Q: What is the starting design, and how does it sit?

The target, barrier-to-autointegration factor from Protostomia: MSYNNPTTSQKHRDFTSEPMRNKSVNALPGVGGVLGERLKTSGYSKAKNVLGEYLVRDENKASFQGWMKDQVGANQKQSGDTYNSLQEYQRNFL

The binder, a nanobody numbered sequentially along its chain: QVQLVESGGGLVQVGGSLRLSCVVSGSIPSRYILGWYRQAPGKRREMVADIFSSGDIFYAGSVKGRFTISRDNAKKTSYLQMNNVKPEDTGVYYCRLLQRLSYWGQGTQVTVSS

Computed backbone of the complex, before any changes:
């Protein structure tokens, strides 16, 4: 049986299905053009740089979302999508 | 440019208390995150506490209830009050200022002895 899972996007599936290596921060689910440019300006040009902030917060979702909100003005859905993708990435590859 | 200087580290007995200070100098904007991070021997650097521009505070689970972060904006100083310290609190403690870039202090050693 196949059906679309409405809680995951194609971007989420693409990001979590292979090693991130040196992918742009814009490859992260929840990070579009505007947030991506703000993250780059803040020194987070690669997805792995954002993964670093995820890891140092010991997988604390509230702290991670607070960081994205405070640094680049991410809303709760945007930062939640990013968090969920990094959590799944960690399970798959780390 | 921004410079951070930690102080207050040293030897402390298990169950004791210690207060770390971080003085931020240089030109800083009105909005930034101040935090304390630590690195124990054989472990990666981890968040201990962050205080955000909003005033929200987050602690690592291992220190919640024992440590308190605060800041004095007039003095451009962050404080970490460490109470009821445990051997696992031993490590180098770093002050972090995050705005557009991440700035780190040189670190101050905290050693918890029995």
């Amino acid at each position: 049986m196949s059906y679309n899972n409405p809680t995951t996007s194609q971007k989420h599936r693409d990001f979590t299905s292979e090693p991130m290596r040196n992918k742009s921060v814009n490859a992260l689910p929840g990070v579009g053009g505007v947030l991506g440019e703000r993250l780059k300006t803040s020194g987070y040009s690669k997805a792995k740089n954002v993964l670093g902030e995820y890891l140092v917060r010991d997988e604390n979702k509230a702290s991670f979302q607070g960081w994205m909100k405070d640094q680049v003005g991410a809303n709760q859905k945007q930062s939640g999508d990013t968090y969920n993708s990094l959590q799944e990435y960690q399970r798959n590859f780390l | 440019q921004v410079q951070l200087v930690e102080s207050g580290g040293g030897l402390v007995q298990v169950g004791g208390s210690l207060r770390l200070s971080c003085v931020v100098s240089g030109s800083i904007p009105s909005r930034y995150i101040l935090g304390w991070y630590r690195q124990a021997p054989g472990k990666r650097r981890e968040m201990v506490a962050d205080i955000f521009s909003s005033g929200d505070i987050f602690y690592a689970g291992s220190v919640k209830g024992r440590f308190t972060i605060s800041r004095d904006n007039a003095k451009k100083t962050s404080y970490l009050q460490m109470n009821n310290v445990k051997p696992e609190d031993t490590g180098v403690y770093y002050c972090r200022l995050l705005q557009r870039l991440s700035y780190w202090g040189q670190g101050t050693q905290v050693t918890v002895s029995s």

A: It lies across a mostly helical surface. In CDR2, D50 forms a salt bridge with target R57, F52 rests against target G66 and W67, and F58 against target A62 and S63. Binder I33 and S53 meet target D70, framework Y37 and M47 meet target V56, and CDR3's R96 pairs with target E53. All structures and outcomes here are computed, and none has been measured.

Q: What does S53L/L101S do?

A: Predicted affinity decreases, and the binder cannot be placed reliably. Leucine lacks the hydroxyl with which binder S53 hydrogen-bonds to target D70, while CDR3's L101 has no stable contact to lose. The missing hydroxyl may matter, but the mutations are not separated.

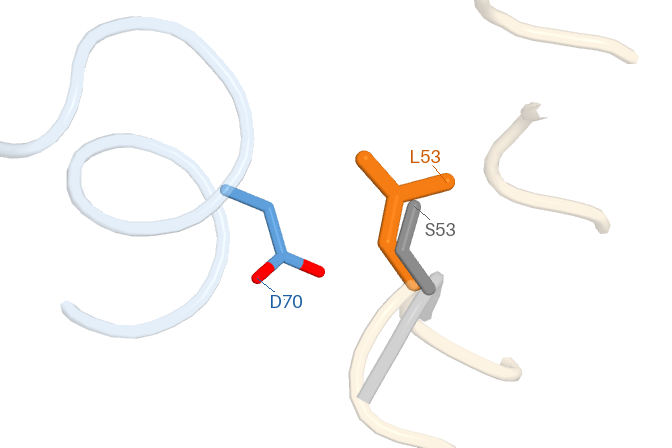
S53L near target D70, with the old side chain gray, the new one orange and target residues blue. Throughout, dashed lines are the polar contacts of just the one model drawn; the text counts only contacts that most of the models share.

Q: And S54P, in CDR2?

A: Computed binding goes down sharply, with no dependable pose. Binder S54 only grazes target D70, so a likelier cause than lost contact is proline constraining the loop's backbone.

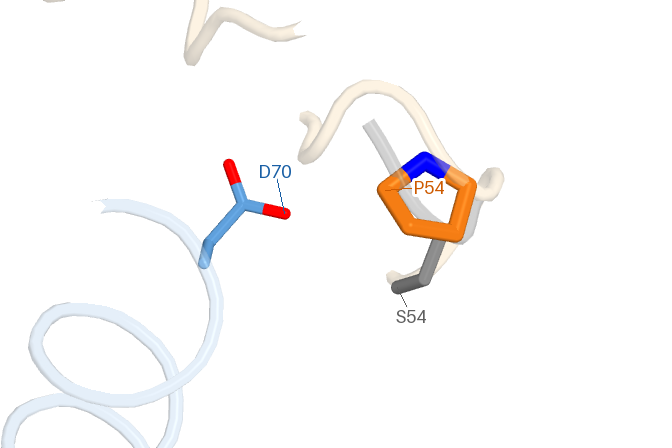
S54P near target D70, laid onto the earlier design's pose.

Q: How does L98Y/Q99N in CDR3 fare?

A: It is predicted to be very damaging, and the placement becomes uncertain. Binder L98 lightly brushes target Y44, W67 and Q71, and Q99 brushes target Q71. Tyrosine might crowd this spot, though either mutation could be responsible.

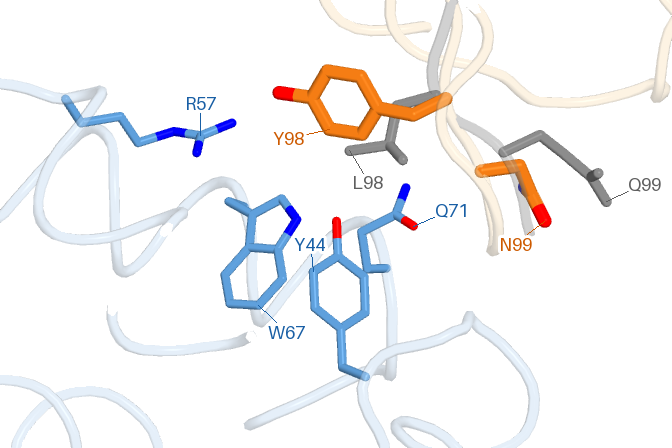
L98Y/Q99N, laid onto the earlier pose, with target Y44, R57, W67 and Q71.

Q: What about S53H/L98Y?

A: Predicted affinity decreases, again without a reliable pose. Two rings arrive together, one replacing the serine that bonds to target D70 and one beside target W67. Excess bulk is plausible at either position.

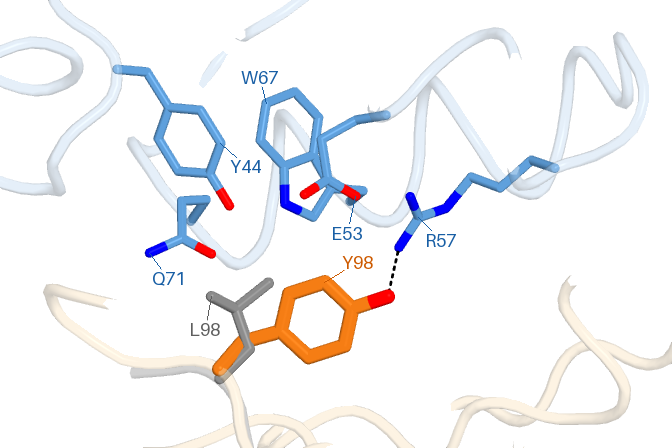
L98Y with target Y44, E53, R57, W67 and Q71.

Q: And S54K/Q99N?

A: Computed binding goes down steeply, and no pose is trustworthy. Lysine could in principle pair with target D70, but no benefit appears. The faint original contacts, to target D70 and Q71, do not explain the drop.

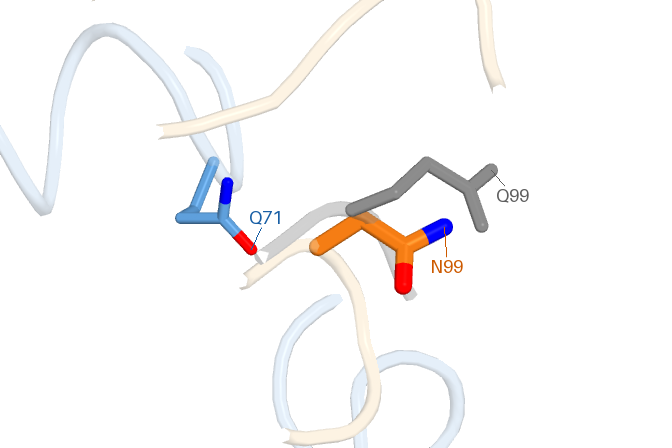
Q99N near target Q71, laid onto the earlier pose.

Q: What happens with L98G/R100G?

A: Predicted affinity increases, and this becomes the best design so far. Binder R100 only skims target T41 and S42, whereas G100 hydrogen-bonds through its backbone to target Y44. G98 makes little contact. Elsewhere, binder S54 gains hydrogen bonds to target D70, I33 shifts from target D70 to W67, and M47 loses its backbone bond to target V56. Together the glycines may let CDR3 settle closer.

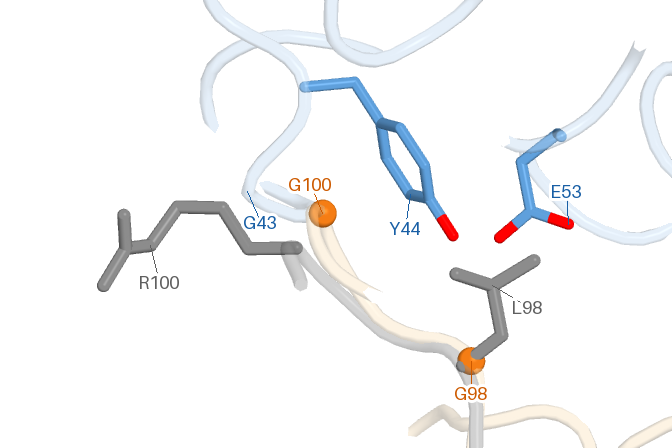
L98G/R100G with target G43, Y44 and E53, the old binder laid onto the new pose.

Q: With those glycines kept, what does F52T do?

A: It is predicted to be severely damaging, leaving the pose unresolved. Binder F52 covers target G66, W67 and D70, and threonine is probably too short and polar for that patch.

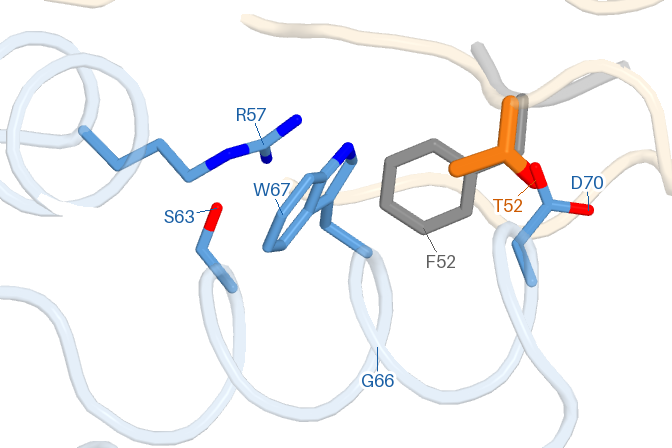
F52T with target R57, S63, G66, W67 and D70.

Q: How about F52L/I57T?

A: Computed binding goes up, and both mutations carry forward. Leucine keeps the phenylalanine's three contacts, so an aromatic ring seems unnecessary. Binder position 57 has no consistent contact before or after. Binder M47 gains packing against target R57 and a backbone bond to target D58, and S53 a backbone bond to target D70. Neither mutation can be credited alone.

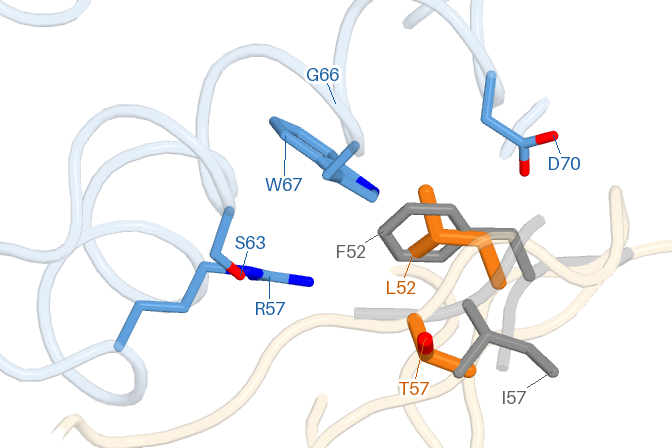
F52L/I57T with target R57, S63, G66, W67 and D70.

Q: And S102Q, in CDR3?

A: It is predicted to be tolerated, with no real gain, so serine stays. A faint touch on target V56 disappears. Binder I33 gains contacts with target D70 and Q71 while S54 loses a bond to target D70, among other shifts that may cancel out.

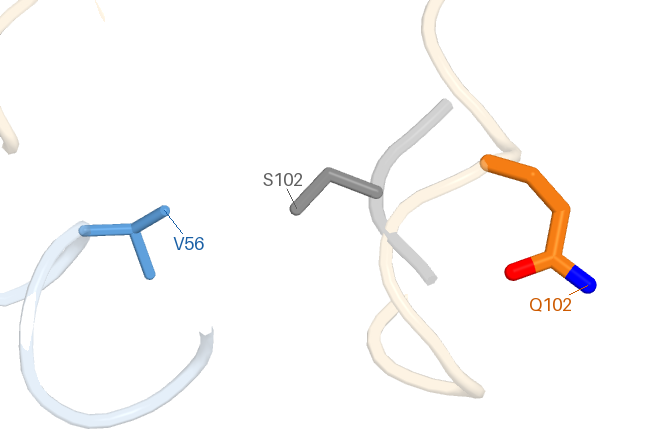
S102Q near target V56.

Q: What does S54P do in this background?

A: Predicted affinity decreases greatly. Binder S54 now bonds to target D70 through both backbone and side chain. Proline has neither an amide hydrogen nor a hydroxyl and merely leans on that residue. Neighbouring binder D50, L52 and S53 also lose contacts, suggesting that CDR2 is disturbed more widely.

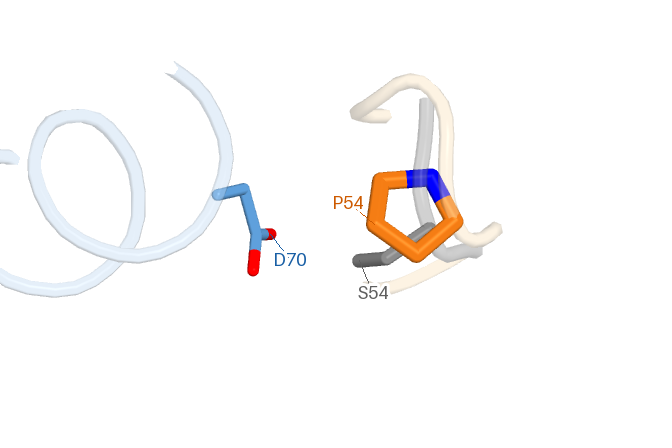
S54P beside target D70.

Q: What about R31K/G100R?

A: Computed binding goes far down. In CDR1, lysine preserves R31's hydrogen bond to the backbone of target D70. Binder R100 trades glycine's bond to target Y44 for bonding and packing at target G43, and S54 loses a bond to target D70. Position 100 looks the likelier cause, though this pair cannot establish it.

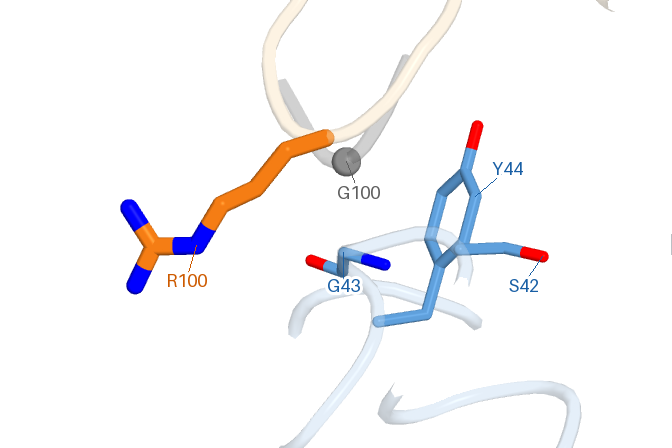
G100R with target S42, G43 and Y44.

Q: And I33F/Y59R?

A: The pair is predicted to be strongly damaging, and the binder has no convincing placement. Binder I33 sits against target W67, where phenylalanine may not fit, while Y59 only brushes target N60. Their effects cannot be told apart.

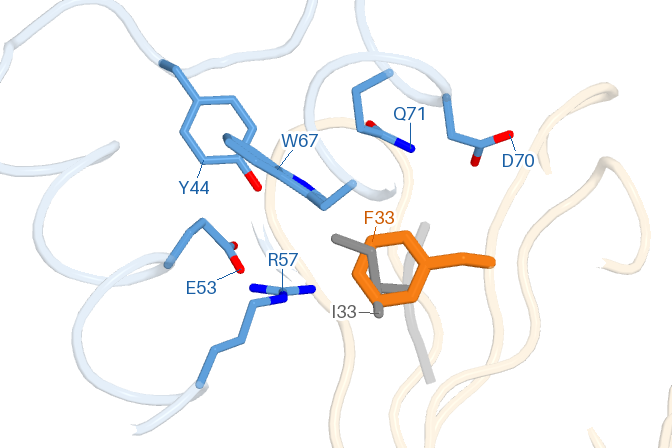
I33F with target Y44, E53, R57, W67, D70 and Q71.

Q: How does F58Y fare?

A: Predicted affinity is essentially unchanged, and the binder retains F58. Tyrosine still lies against target A62 and S63, though no longer G66, and its hydroxyl adds no hydrogen bond. The ring appears to be the useful part.

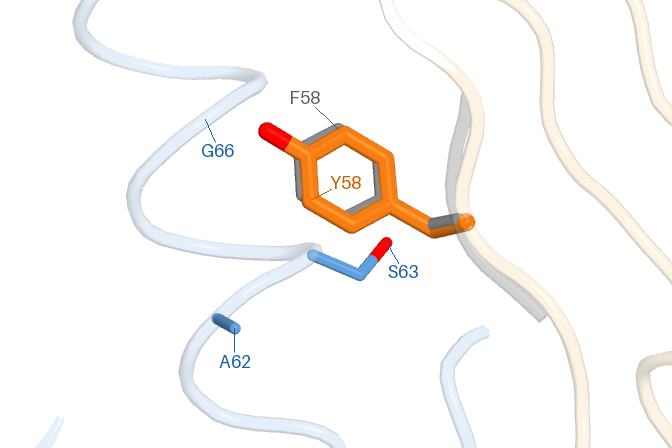
F58Y with target A62, S63 and G66.

Q: What about D50G/L52Y?

A: Computed binding goes down heavily, with no credible pose. Glycine removes binder D50's salt bridge to target R57 and hydrogen bond to target S63. Tyrosine puts a hydroxyl-bearing ring where leucine meets target G66, W67 and D70. Either could hurt.

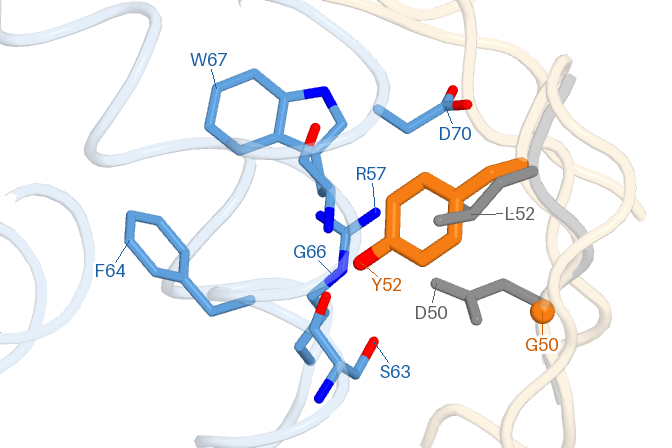
D50G/L52Y, laid onto the earlier pose, with target R57, S63, F64, G66, W67 and D70.

Q: And D56S, in CDR2?

A: It is predicted to be advantageous and joins the best design so far. Binder D56 has no lasting contact, whereas serine hydrogen-bonds to target D70. Removing a negative charge near that aspartate probably helps too. Binder R96 and W104 now press against target V56, although D50, L52 and S53 each give up a contact.

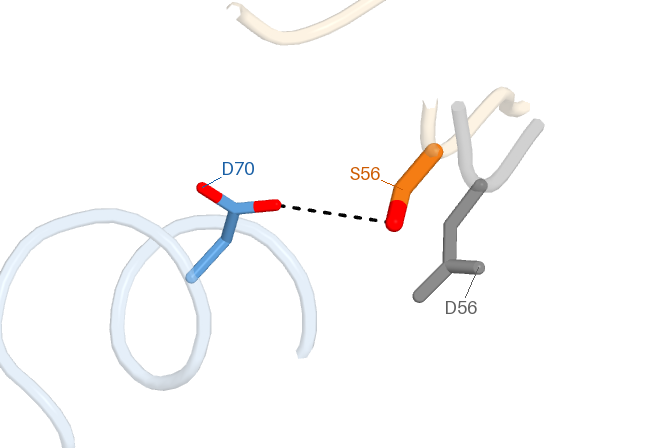
D56S beside target D70.

Q: What does G100R do alone?

A: Predicted affinity decreases markedly, and the pose becomes unreliable. Glycine's backbone bonds to target Y44, and restoring arginine may obstruct that close approach. Here the mutation suffices for a large loss without R31K.

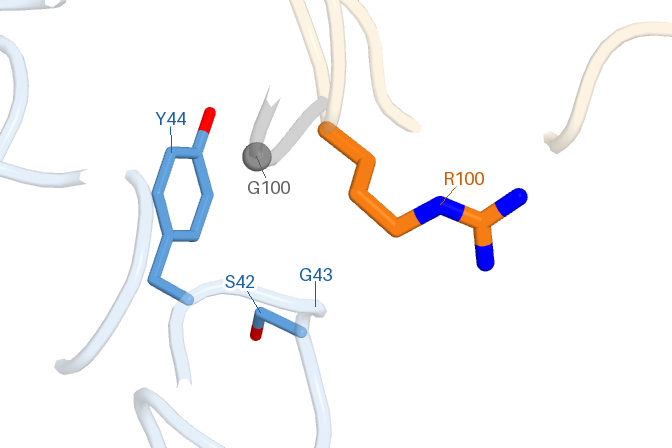
G100R with target S42, G43 and Y44.

Q: And S54P, with S56 present?

A: Computed binding goes down. Binder S54's bond to target D70 vanishes, proline makes no stable contact in its place, and R96 and W104 lose their packing with target V56. Proline seems to suit this loop poorly in each background.

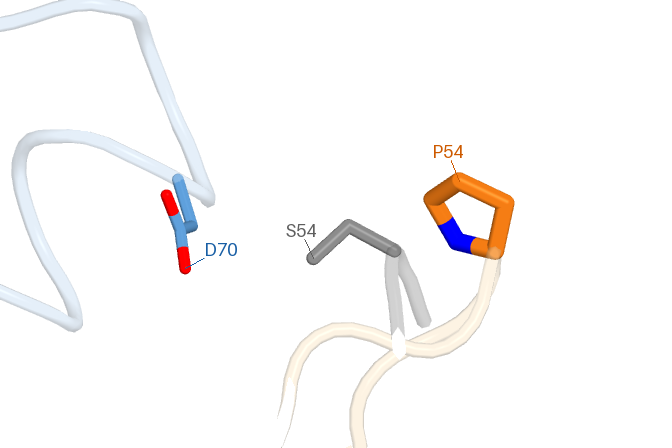
S54P near target D70.

Q: What about I33V?

A: Predicted affinity holds about level, so isoleucine stays. Binder I33 rests on target W67, while the shorter valine only skims target R57, W67 and Q71. That packing appears to contribute modestly.

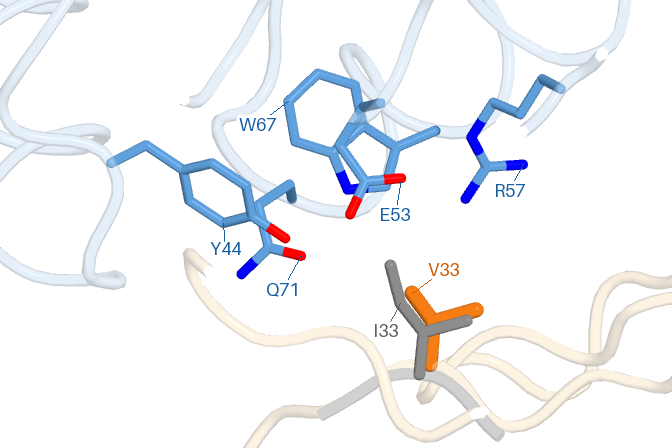
I33V with target Y44, E53, R57, W67 and Q71.

Q: Which design comes out best overall?

A: The one carrying F52L/D56S/I57T/L98G/R100G. Its predicted binding is far better than the starting design's, though the modelled interface is only moderately confident.

Its sequence: QVQLVESGGGLVQVGGSLRLSCVVSGSIPSRYILGWYRQAPGKRREMVADILSSGSTFYAGSVKGRFTISRDNAKKTSYLQMNNVKPEDTGVYYCRLGQGLSYWGQGTQVTVSS

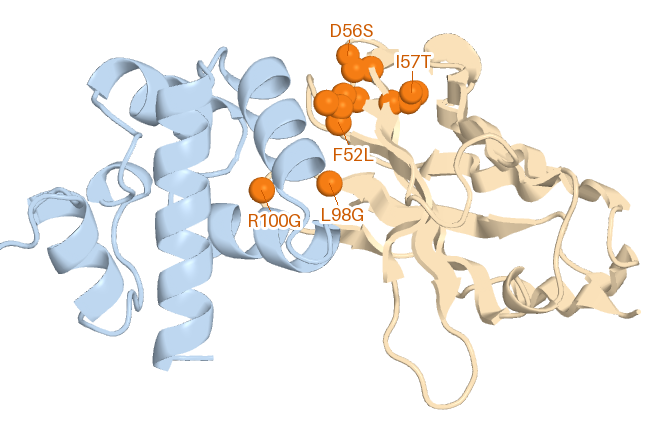
The final complex, with the target pale blue, the binder pale orange and side chains that differ from the start as orange spheres.

Q: What does this target want from a binder?

A: The predictions favor small hydroxyl side chains at binder positions 54 and 56, bonding to target D70. Beside them, they favor a sizeable hydrophobic residue such as leucine at 52, an aromatic ring at 58 against target S63, and isoleucine or valine at 33 near target W67. In CDR3 they favor glycine at 100, whose backbone reaches target Y44, accompanied by glycine at 98.

The modelled interface also rests on two salt bridges, binder D50 to target R57 and binder R96 to target E53, with framework Y37 and W104 against target V56 and M47 against target R57. None of these binder positions is tested alone.

The predictions disfavor proline at binder position 54, threonine at 52, and a return to arginine at 100. Bulkier residues at 33, 53 and 98, and the loss of D50, also look risky, though that evidence comes only from paired mutations.